# A nanobody against a gammaproteobacterial carboxyltransferase domain-containing protein

The target is a carboxyltransferase domain-containing protein from Gammaproteobacteria, and the chain studied may be one domain of it. The binder is a 121-residue nanobody (VHH), numbered sequentially rather than by an antibody scheme.

Target sequence: MKPRIEVVAIDCLMLRLFDDIAESNMPWMLAASERLRASFAGQLIDLVPSYTTLMVHYDLLALSPAQARELINQALTGLQP

Starting nanobody: EVQLVESGGGTVQPGGSLRLSCEVSGTSFSLELMGWDRQAPGKQRELVATILSSGSIYYADSVKGRFAISRDKDKNTVYLEMNNLKPEDTAVYYCDVFPKEGGWIDLGDSWGQGTQVTVSS

Computed backbone of the complex, before any changes:
Amino acid sequence: MKPRIEVVAIDCLMLRLFDDIAESNMPWMLAASERLRASFAGQLIDLVPSYTTLMVHYDLLALSPAQARELINQALTGLQP
Amino acid sequence: EVQLVESGGGTVQPGGSLRLSCEVSGTSFSLELMGWDRQAPGKQRELVATILSSGSIYYADSVKGRFAISRDKDKNTVYLEMNNLKPEDTAVYYCDVFPKEGGWIDLGDSWGQGTQVTVSS
């Protein structure tokens, strides 16, 4: 898995874990969601999962886009389904 | 391999000016977000300014009205013009970029060294 980050807005990043919808994605999506909520903690405004993506809306007053990317990288390190 | 090279830092007196540059090399790509963070010794890294491909700009309250961010899309370069510098602006300044088509969740090895800005008083 080679995740990609897309900028949706200055305070909102889309994390794309997969290119295609598959049943095997769901355990990974759930695990990633749990990790992201823990990593961002109170600095997370909203996390919106979909079949292949997770939209991460964070508090720009607390985190820069670079710091948000680092928290995503940390959340995905060692990820298991 | 993508590389970020920050430059333009230095030592200035209060009220002085500096112009920082960040050049992105190692690939041909369109950038969506370019920006500047800074970190002073013993302090948390903080956002300074961000510019999107749409032209939307955000400044931290502490620098608004004194700093101006701009970008040159033809050269994949972002600038930070810093005016009326204060001792509180002393920090290492780092640039950051996000490509339009997504990518680069792991830019650890591609981070620049930053550029030191020192405002002596």

The target site spans strand residues including Ile5, Val7 and Leu13, a loop bearing Ile10, and a stretch from Leu60 through Ser64 into a helix carrying Pro65, Ala66 and Arg69. All structures and outcomes here come from computation, not from binding measurements. Each round makes substitutions in the template, the best binder so far, and is judged against it.

## CDR2 and the base and tip of CDR3

Round 1 tests M34A+L52S+G102D. Binder Met34 has no steady contact, Leu52 rests on target Ile10, and Gly102 skims target residues 4–6. The combination is predicted to be neutral, and the template stays. Ser52 only grazes target Ile10, and binder Gly103 loses its backbone hydrogen bond to target Ile5. Binder Leu33 gains contact with that same Ile10, which may compensate.

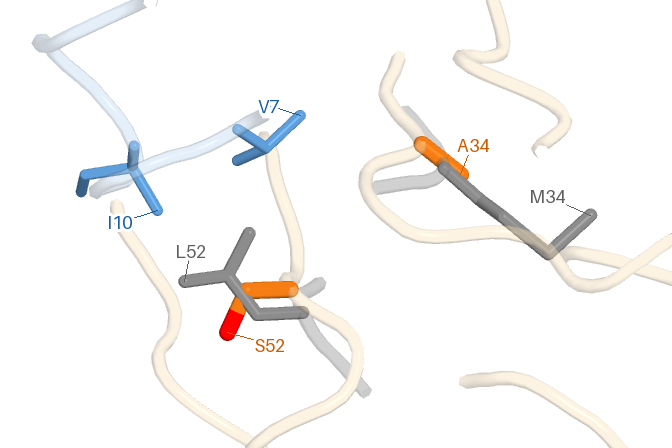
L52S and M34A near target Val7 and Ile10, with old side chains gray, new ones orange and target residues blue. In every panel, a dashed line is a polar contact in that particular model; the text counts only contacts that most of the models share.

In round 2, W104S replaces a CDR3 tryptophan with no steady target contact. This is predicted to weaken binding greatly. Serine makes no contact either, while binder Leu52 and Ile105 leave target Ile10 and Leu76, respectively. The large ring may support the loop's shape, since direct contacts do not explain the result.

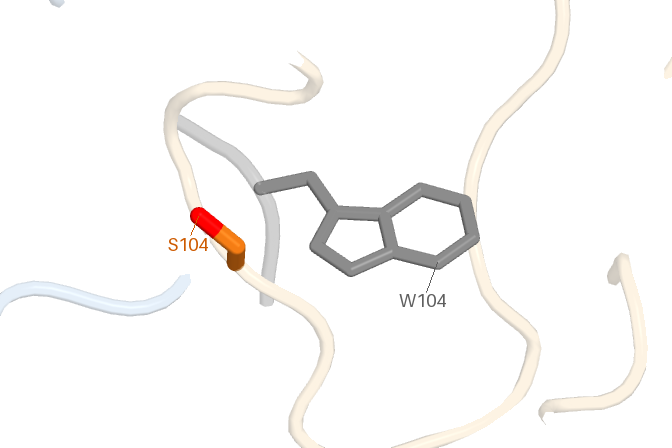
W104S, with no target residue close enough to draw.

Round 3 makes T50D, where the binder's threonine packs against target Ile10. The change is expected to hurt badly. Aspartate keeps the contact, but probably pays heavily for shedding water beside a hydrocarbon side chain.

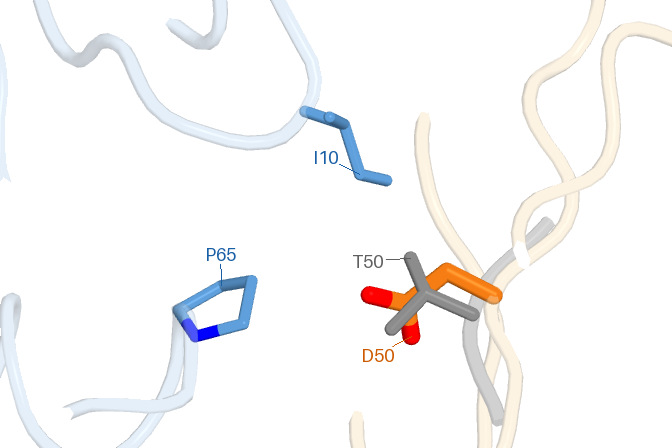
T50D with target Ile10 and Pro65.

D96S, in round 4, removes a binder aspartate that touches target Ala66, hydrogen-bonds to its backbone and forms a salt bridge with target Arg69. It is predicted to be tolerated, without displacing the template. Serine barely reaches either residue, but binder Phe98 and Trp111 now lie against Ala66. This packing may offset the lost polar bonds.

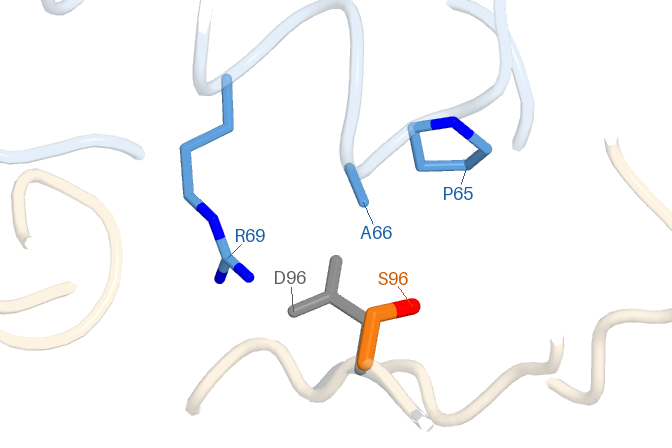
D96S with target Pro65, Ala66 and Arg69.

Round 5 tests L52D, replacing the leucine on target Ile10. The variant is predicted to bind far more weakly. Asp52 makes no steady contact, and binder Tyr58 also leaves Ile10. Because serine was tolerated here within round 1, the negative charge is a likelier cause than the missing leucine.

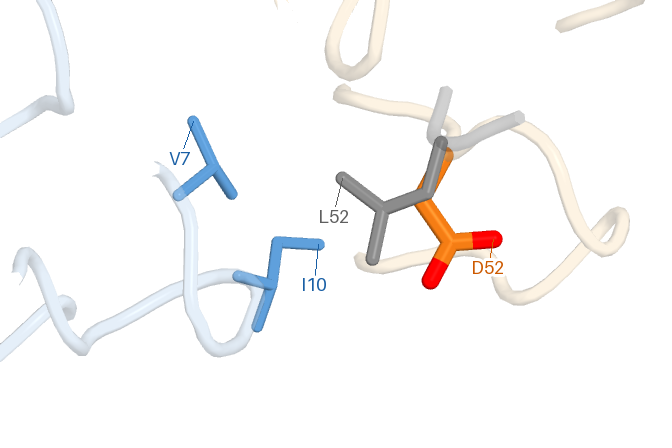
L52D with target Val7 and Ile10.

## CDR1, CDR2 and the contacts along CDR3

Round 6 combines L33F+G102Y. Binder Leu33 sits on target Val7 and Pro65, while Gly102 brushes the target's strand. The pair is predicted to be deleterious. Phe33 keeps both contacts and Tyr102 barely meets the target, but binder Phe98 loses target Leu13 and Pro65, and binder Val97 loses its backbone bond to target Arg69. Added bulk may displace CDR3, though neither substitution is isolated.

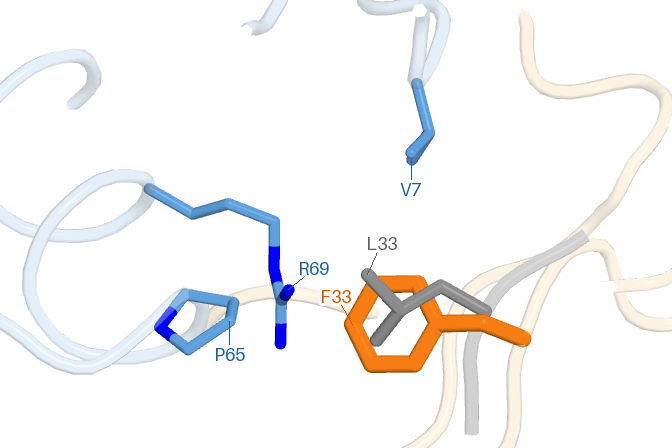
L33F with target Val7, Pro65 and Arg69.

Round 7 makes S56T+I57Y+D96S. Binder Ser56 and Ile57 have no steady contacts, and Asp96 bonds to target Ala66 and Arg69. The set is predicted to strengthen binding and becomes the template. Thr56 and Tyr57 graze target Ile10, binder Tyr58 shifts from Ile10 to target Leu61, and binder Phe98 and Trp111 again reach target Ala66. D96S alone was neutral, so the gain probably needs one or both CDR2 changes.

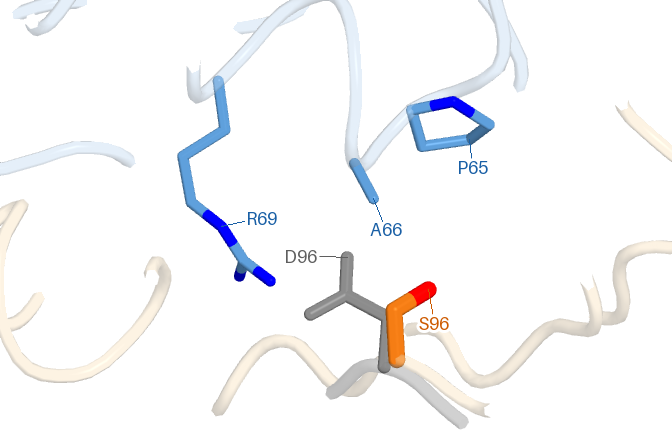
D96S with target Pro65, Ala66 and Arg69.

Round 8 alters the CDR3 tip with G102T+G103D+I105S. Binder Gly102 skims the target's strand, Gly103 bonds to the backbone of target Ile5, and Ile105 packs on target Ile5, Ile72 and Asn73. The net effect is predicted to be neutral, so the set is not kept. Thr102 takes over the backbone bond, Asp103 forms a salt bridge with target Arg4, and Ser105 has no steady contact. Polar gains may balance lost packing.

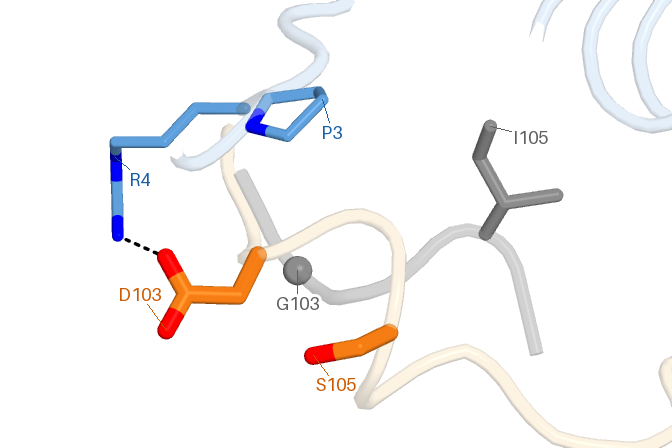
I105S and G103D with target Pro3 and Arg4, the old binder laid onto the new pose.

Round 9 tests P99A+G108A, where binder Pro99 has no steady contact and Gly108 barely meets target Arg69. The pair is predicted to be beneficial and is carried forward. Neither alanine adds a contact, but the pose shifts: binder Thr50, Leu52 and Trp104 gain target Pro65, Ala9 and Arg4, respectively, while binder Gly103 loses its backbone bond. Exchanging proline and glycine alters backbone freedom, which may let CDR3 settle differently.

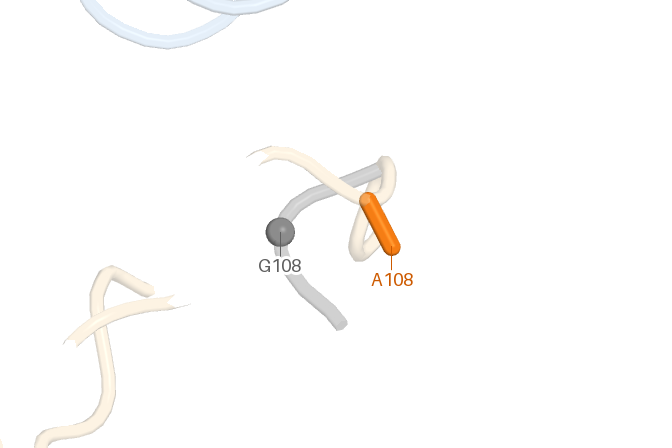
G108A, with the old binder laid onto the new pose and no target residue close enough to draw.

Round 10 introduces S96M+F98Y+W104E. Binder Ser96 grazes target Ala66, Trp104 lies on target Arg4, and Phe98 nestles among target Ile5, Val7, Leu13, Pro65, Ala66 and Arg69. Together these changes are predicted to be highly damaging. Met96 packs on target Pro65 and Ala66, and Glu104 still touches target Arg4. Tyr98 bonds to the target's Pro65 backbone but loses Ile5 and Ala66. Either a buried hydroxyl or the missing tryptophan could be responsible.

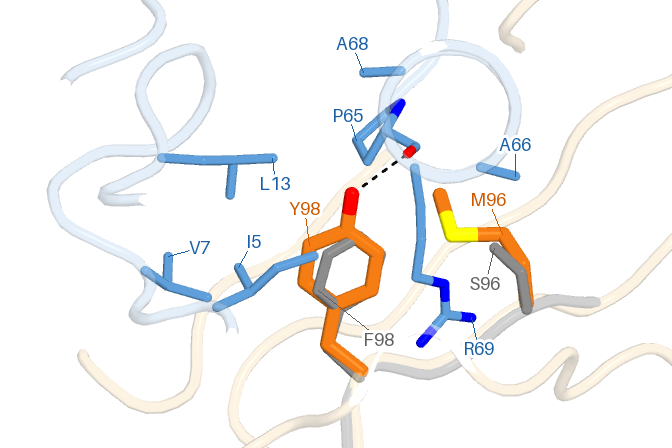
F98Y and S96M with target Ile5, Val7, Leu13, Pro65, Ala66 and Arg69.

## The face around target Ile10 and Pro65

Round 11 makes T50Y, replacing a threonine that now touches target Ile10 and Pro65. The substitution is expected to help and joins the template. Tyrosine lies against target Ser64 and Pro65, while binder Tyr58 regains target Ile10 and binder Glu32 regains target Val7. Aromatic rings pack well against proline, and this one probably fills space that threonine left open.

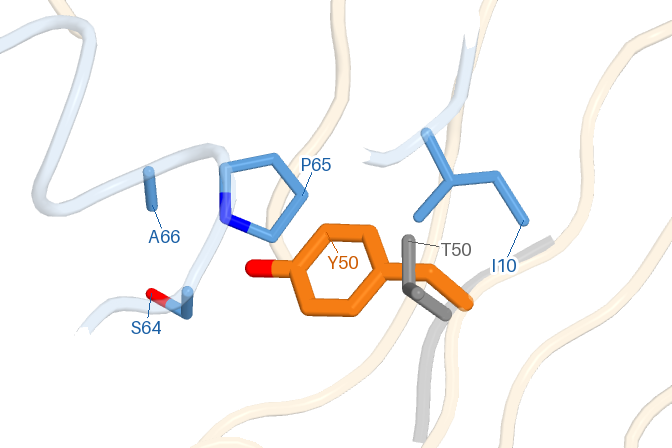
T50Y with target Ile10, Ser64, Pro65 and Ala66.

In round 12, L33Y replaces the leucine on target Val7 and Pro65. Binding is predicted to weaken sharply. Tyrosine adds target Ile10, but binder Tyr50 loses target Ser64, and binder Leu107 and Asp109 lose a backbone bond and packing, respectively, with target Arg69. As with phenylalanine in round 6, the ring may be too bulky for this position.

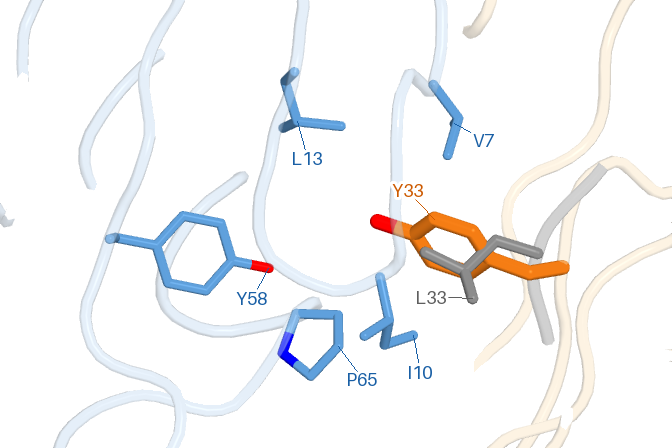
L33Y with target Val7, Ile10, Leu13, Tyr58 and Pro65.

Round 13 pairs Y58S+D109A. Binder Tyr58 covers target Ile10 and Leu60, and Asp109 packs against target Arg69 and forms a salt bridge with it. The variant is predicted to bind more weakly. Ser58 retains only Ile10, although binder Leu47 picks up Leu60, and Ala109 has no steady contact. Either loss could account for the decline.

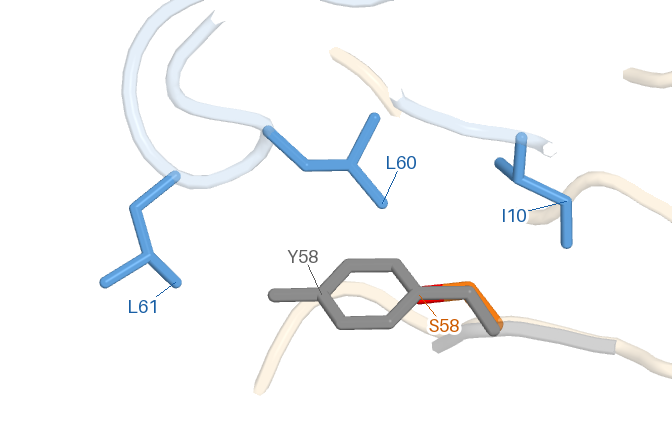
Y58S with target Ile10, Leu60 and Leu61.

## Target Arg69 and the neighboring hydrophobic patch

Round 14 tests D109S alone, removing the aspartate paired with target Arg69. It is predicted to be neutral and is not adopted. Serine still packs on the arginine, so the salt bridge appears dispensable. This points toward Y58S in round 13, although alanine also lost the packing that serine keeps.

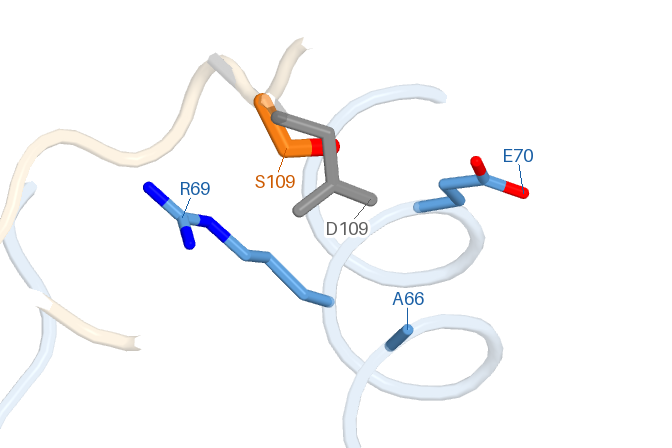
D109S with target Ala66, Arg69 and Glu70.

F98W, in round 15, enlarges the ring seated between the target's strand and helix. The change is predicted to be strongly deleterious. Tryptophan keeps most contacts but loses target Ala66, while binder Glu32 leaves target Val7 and binder Leu107 loses its bond to target Arg69. The space probably fits phenylalanine too closely to accept a larger ring.

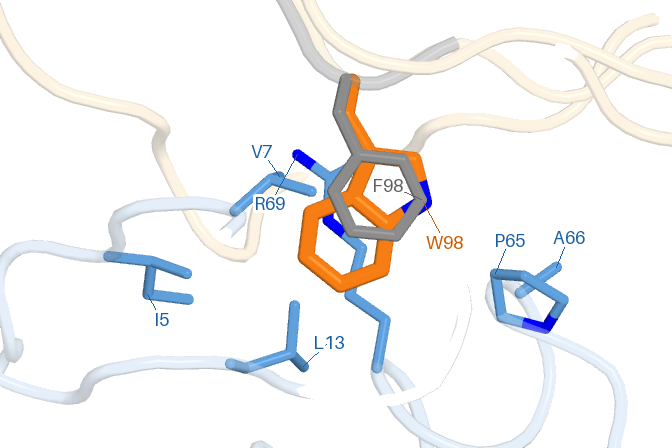
F98W with target Ile5, Val7, Leu13, Pro65, Ala66 and Arg69.

Round 16 makes the reversion A108G, at an alanine whose backbone now bonds to target Arg69. Binding is predicted to be essentially unchanged, and the template retains alanine. Glycine makes the same bond, which needs no side chain. P99A may therefore have mattered more in round 9, though the background has since changed.

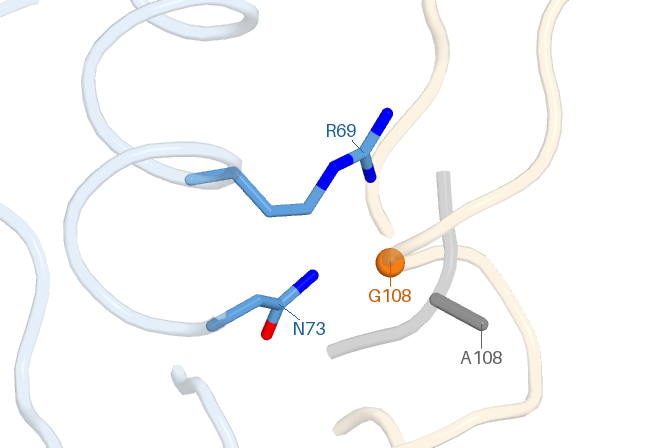
A108G with target Arg69 and Asn73.

## CDR2 and the target helix

Round 17 combines Y50L+T56I+D109R. Binder Tyr50 rests on target Ser64 and Pro65, Thr56 grazes target Ile10, and Asp109 pairs with target Arg69. The set is expected to hurt severely. No reliable binding pose emerges, so new contacts cannot be assigned. Losing the ring and placing a positive charge near the target's arginine are both plausible causes.

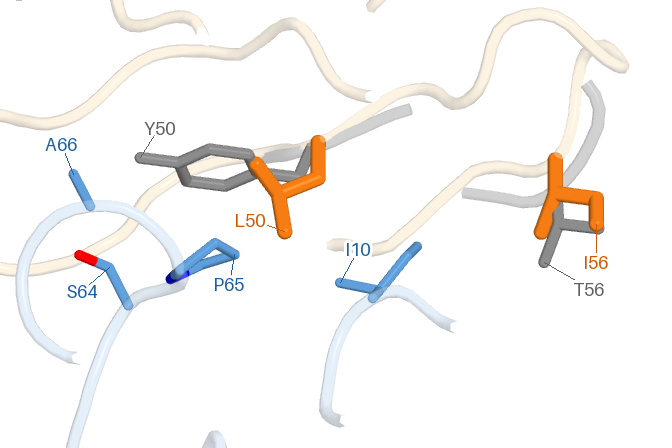
Y50L and T56I with target Ile10, Ser64, Pro65 and Ala66, the variant laid onto the earlier design's pose.

Round 18 tests S28N+Y50T+A108R. Binder Ser28 has no steady contact, Tyr50 packs on target Ser64 and Pro65, and the Ala108 backbone bonds to target Arg69. The combination is predicted to weaken binding. Asn28 makes no contact, Thr50 trades Ser64 for target Ile10, and the backbone bonds from binder positions 107 and 108 disappear. Undoing T50Y probably contributes, as may repulsion between the arginines.

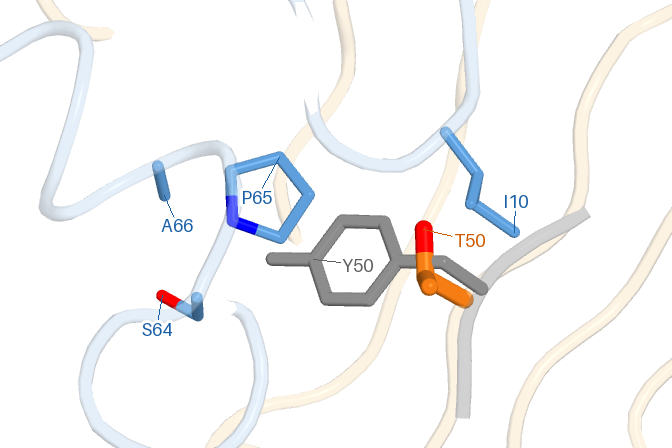
Y50T with target Ile10, Ser64, Pro65 and Ala66.

Round 19 restores three starting residues through Y50T+Y57I+S96D. Binder Tyr50 lies on target Ser64 and Pro65, while Tyr57 and Ser96 graze target Ile10 and Ala66, respectively. The reversion is predicted to be very damaging. Thr50 touches only Ile10, which Ile57 barely reaches. Asp96 regains its salt bridge with target Arg69, but binder Asp106 and Leu107 lose their backbone bonds to it. The aspartate may compete with the loop for that arginine, though its effect is not isolated.

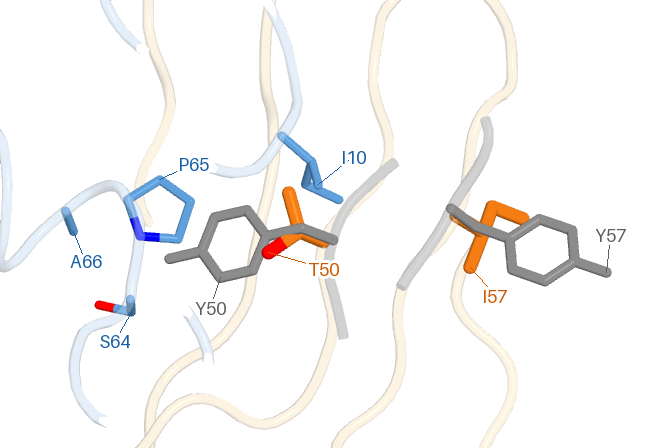
Y50T and Y57I with target Ile10, Ser64, Pro65 and Ala66.

## The assembled interface

The best design comes from round 11 and carries T50Y+S56T+I57Y+D96S+P99A+G108A. It is predicted to bind far more tightly than the starting nanobody, with a confidently modelled interface.

Final nanobody: EVQLVESGGGTVQPGGSLRLSCEVSGTSFSLELMGWDRQAPGKQRELVAYILSSGTYYYADSVKGRFAISRDKDKNTVYLEMNNLKPEDTAVYYCSVFAKEGGWIDLADSWGQGTQVTVSS

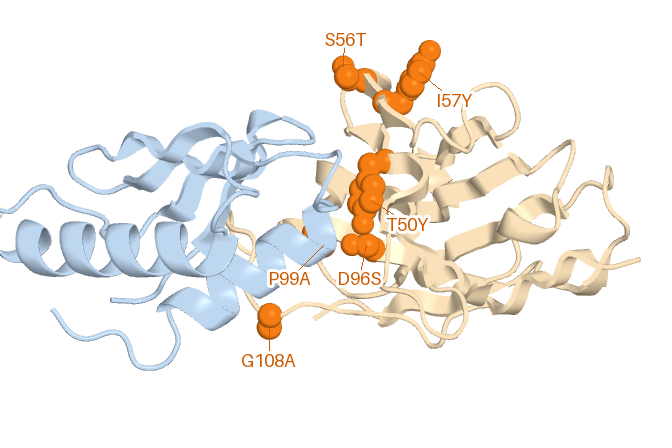
The final complex, with the target pale blue, the binder pale orange and side chains that differ from the start as orange spheres.

The predictions favor a closely fitted hydrophobic center: binder Phe98 between the target's strand and helix, Leu33 on target Val7 and Pro65, and Tyr50 on target Ser64 and Pro65. Binder Leu52 and Tyr58 cover target Ile10, and binder Leu107 rests on target Pro3, Ile5, Ile72 and Asn73. Binder Trp104, which now meets target Arg4 and Arg16, appears worth preserving.

Target Arg69 is held by the backbone of binder residues 97 and 106–108, and salt bridges to it from binder positions 96 or 109 appear optional. The favored binder avoids aspartate at 50 and 52, aromatic rings at 33 and tryptophan at 98. With less certainty, since these were tested only in combination, it also avoids tyrosine at 98, serine at 58 and arginine at 108 or 109.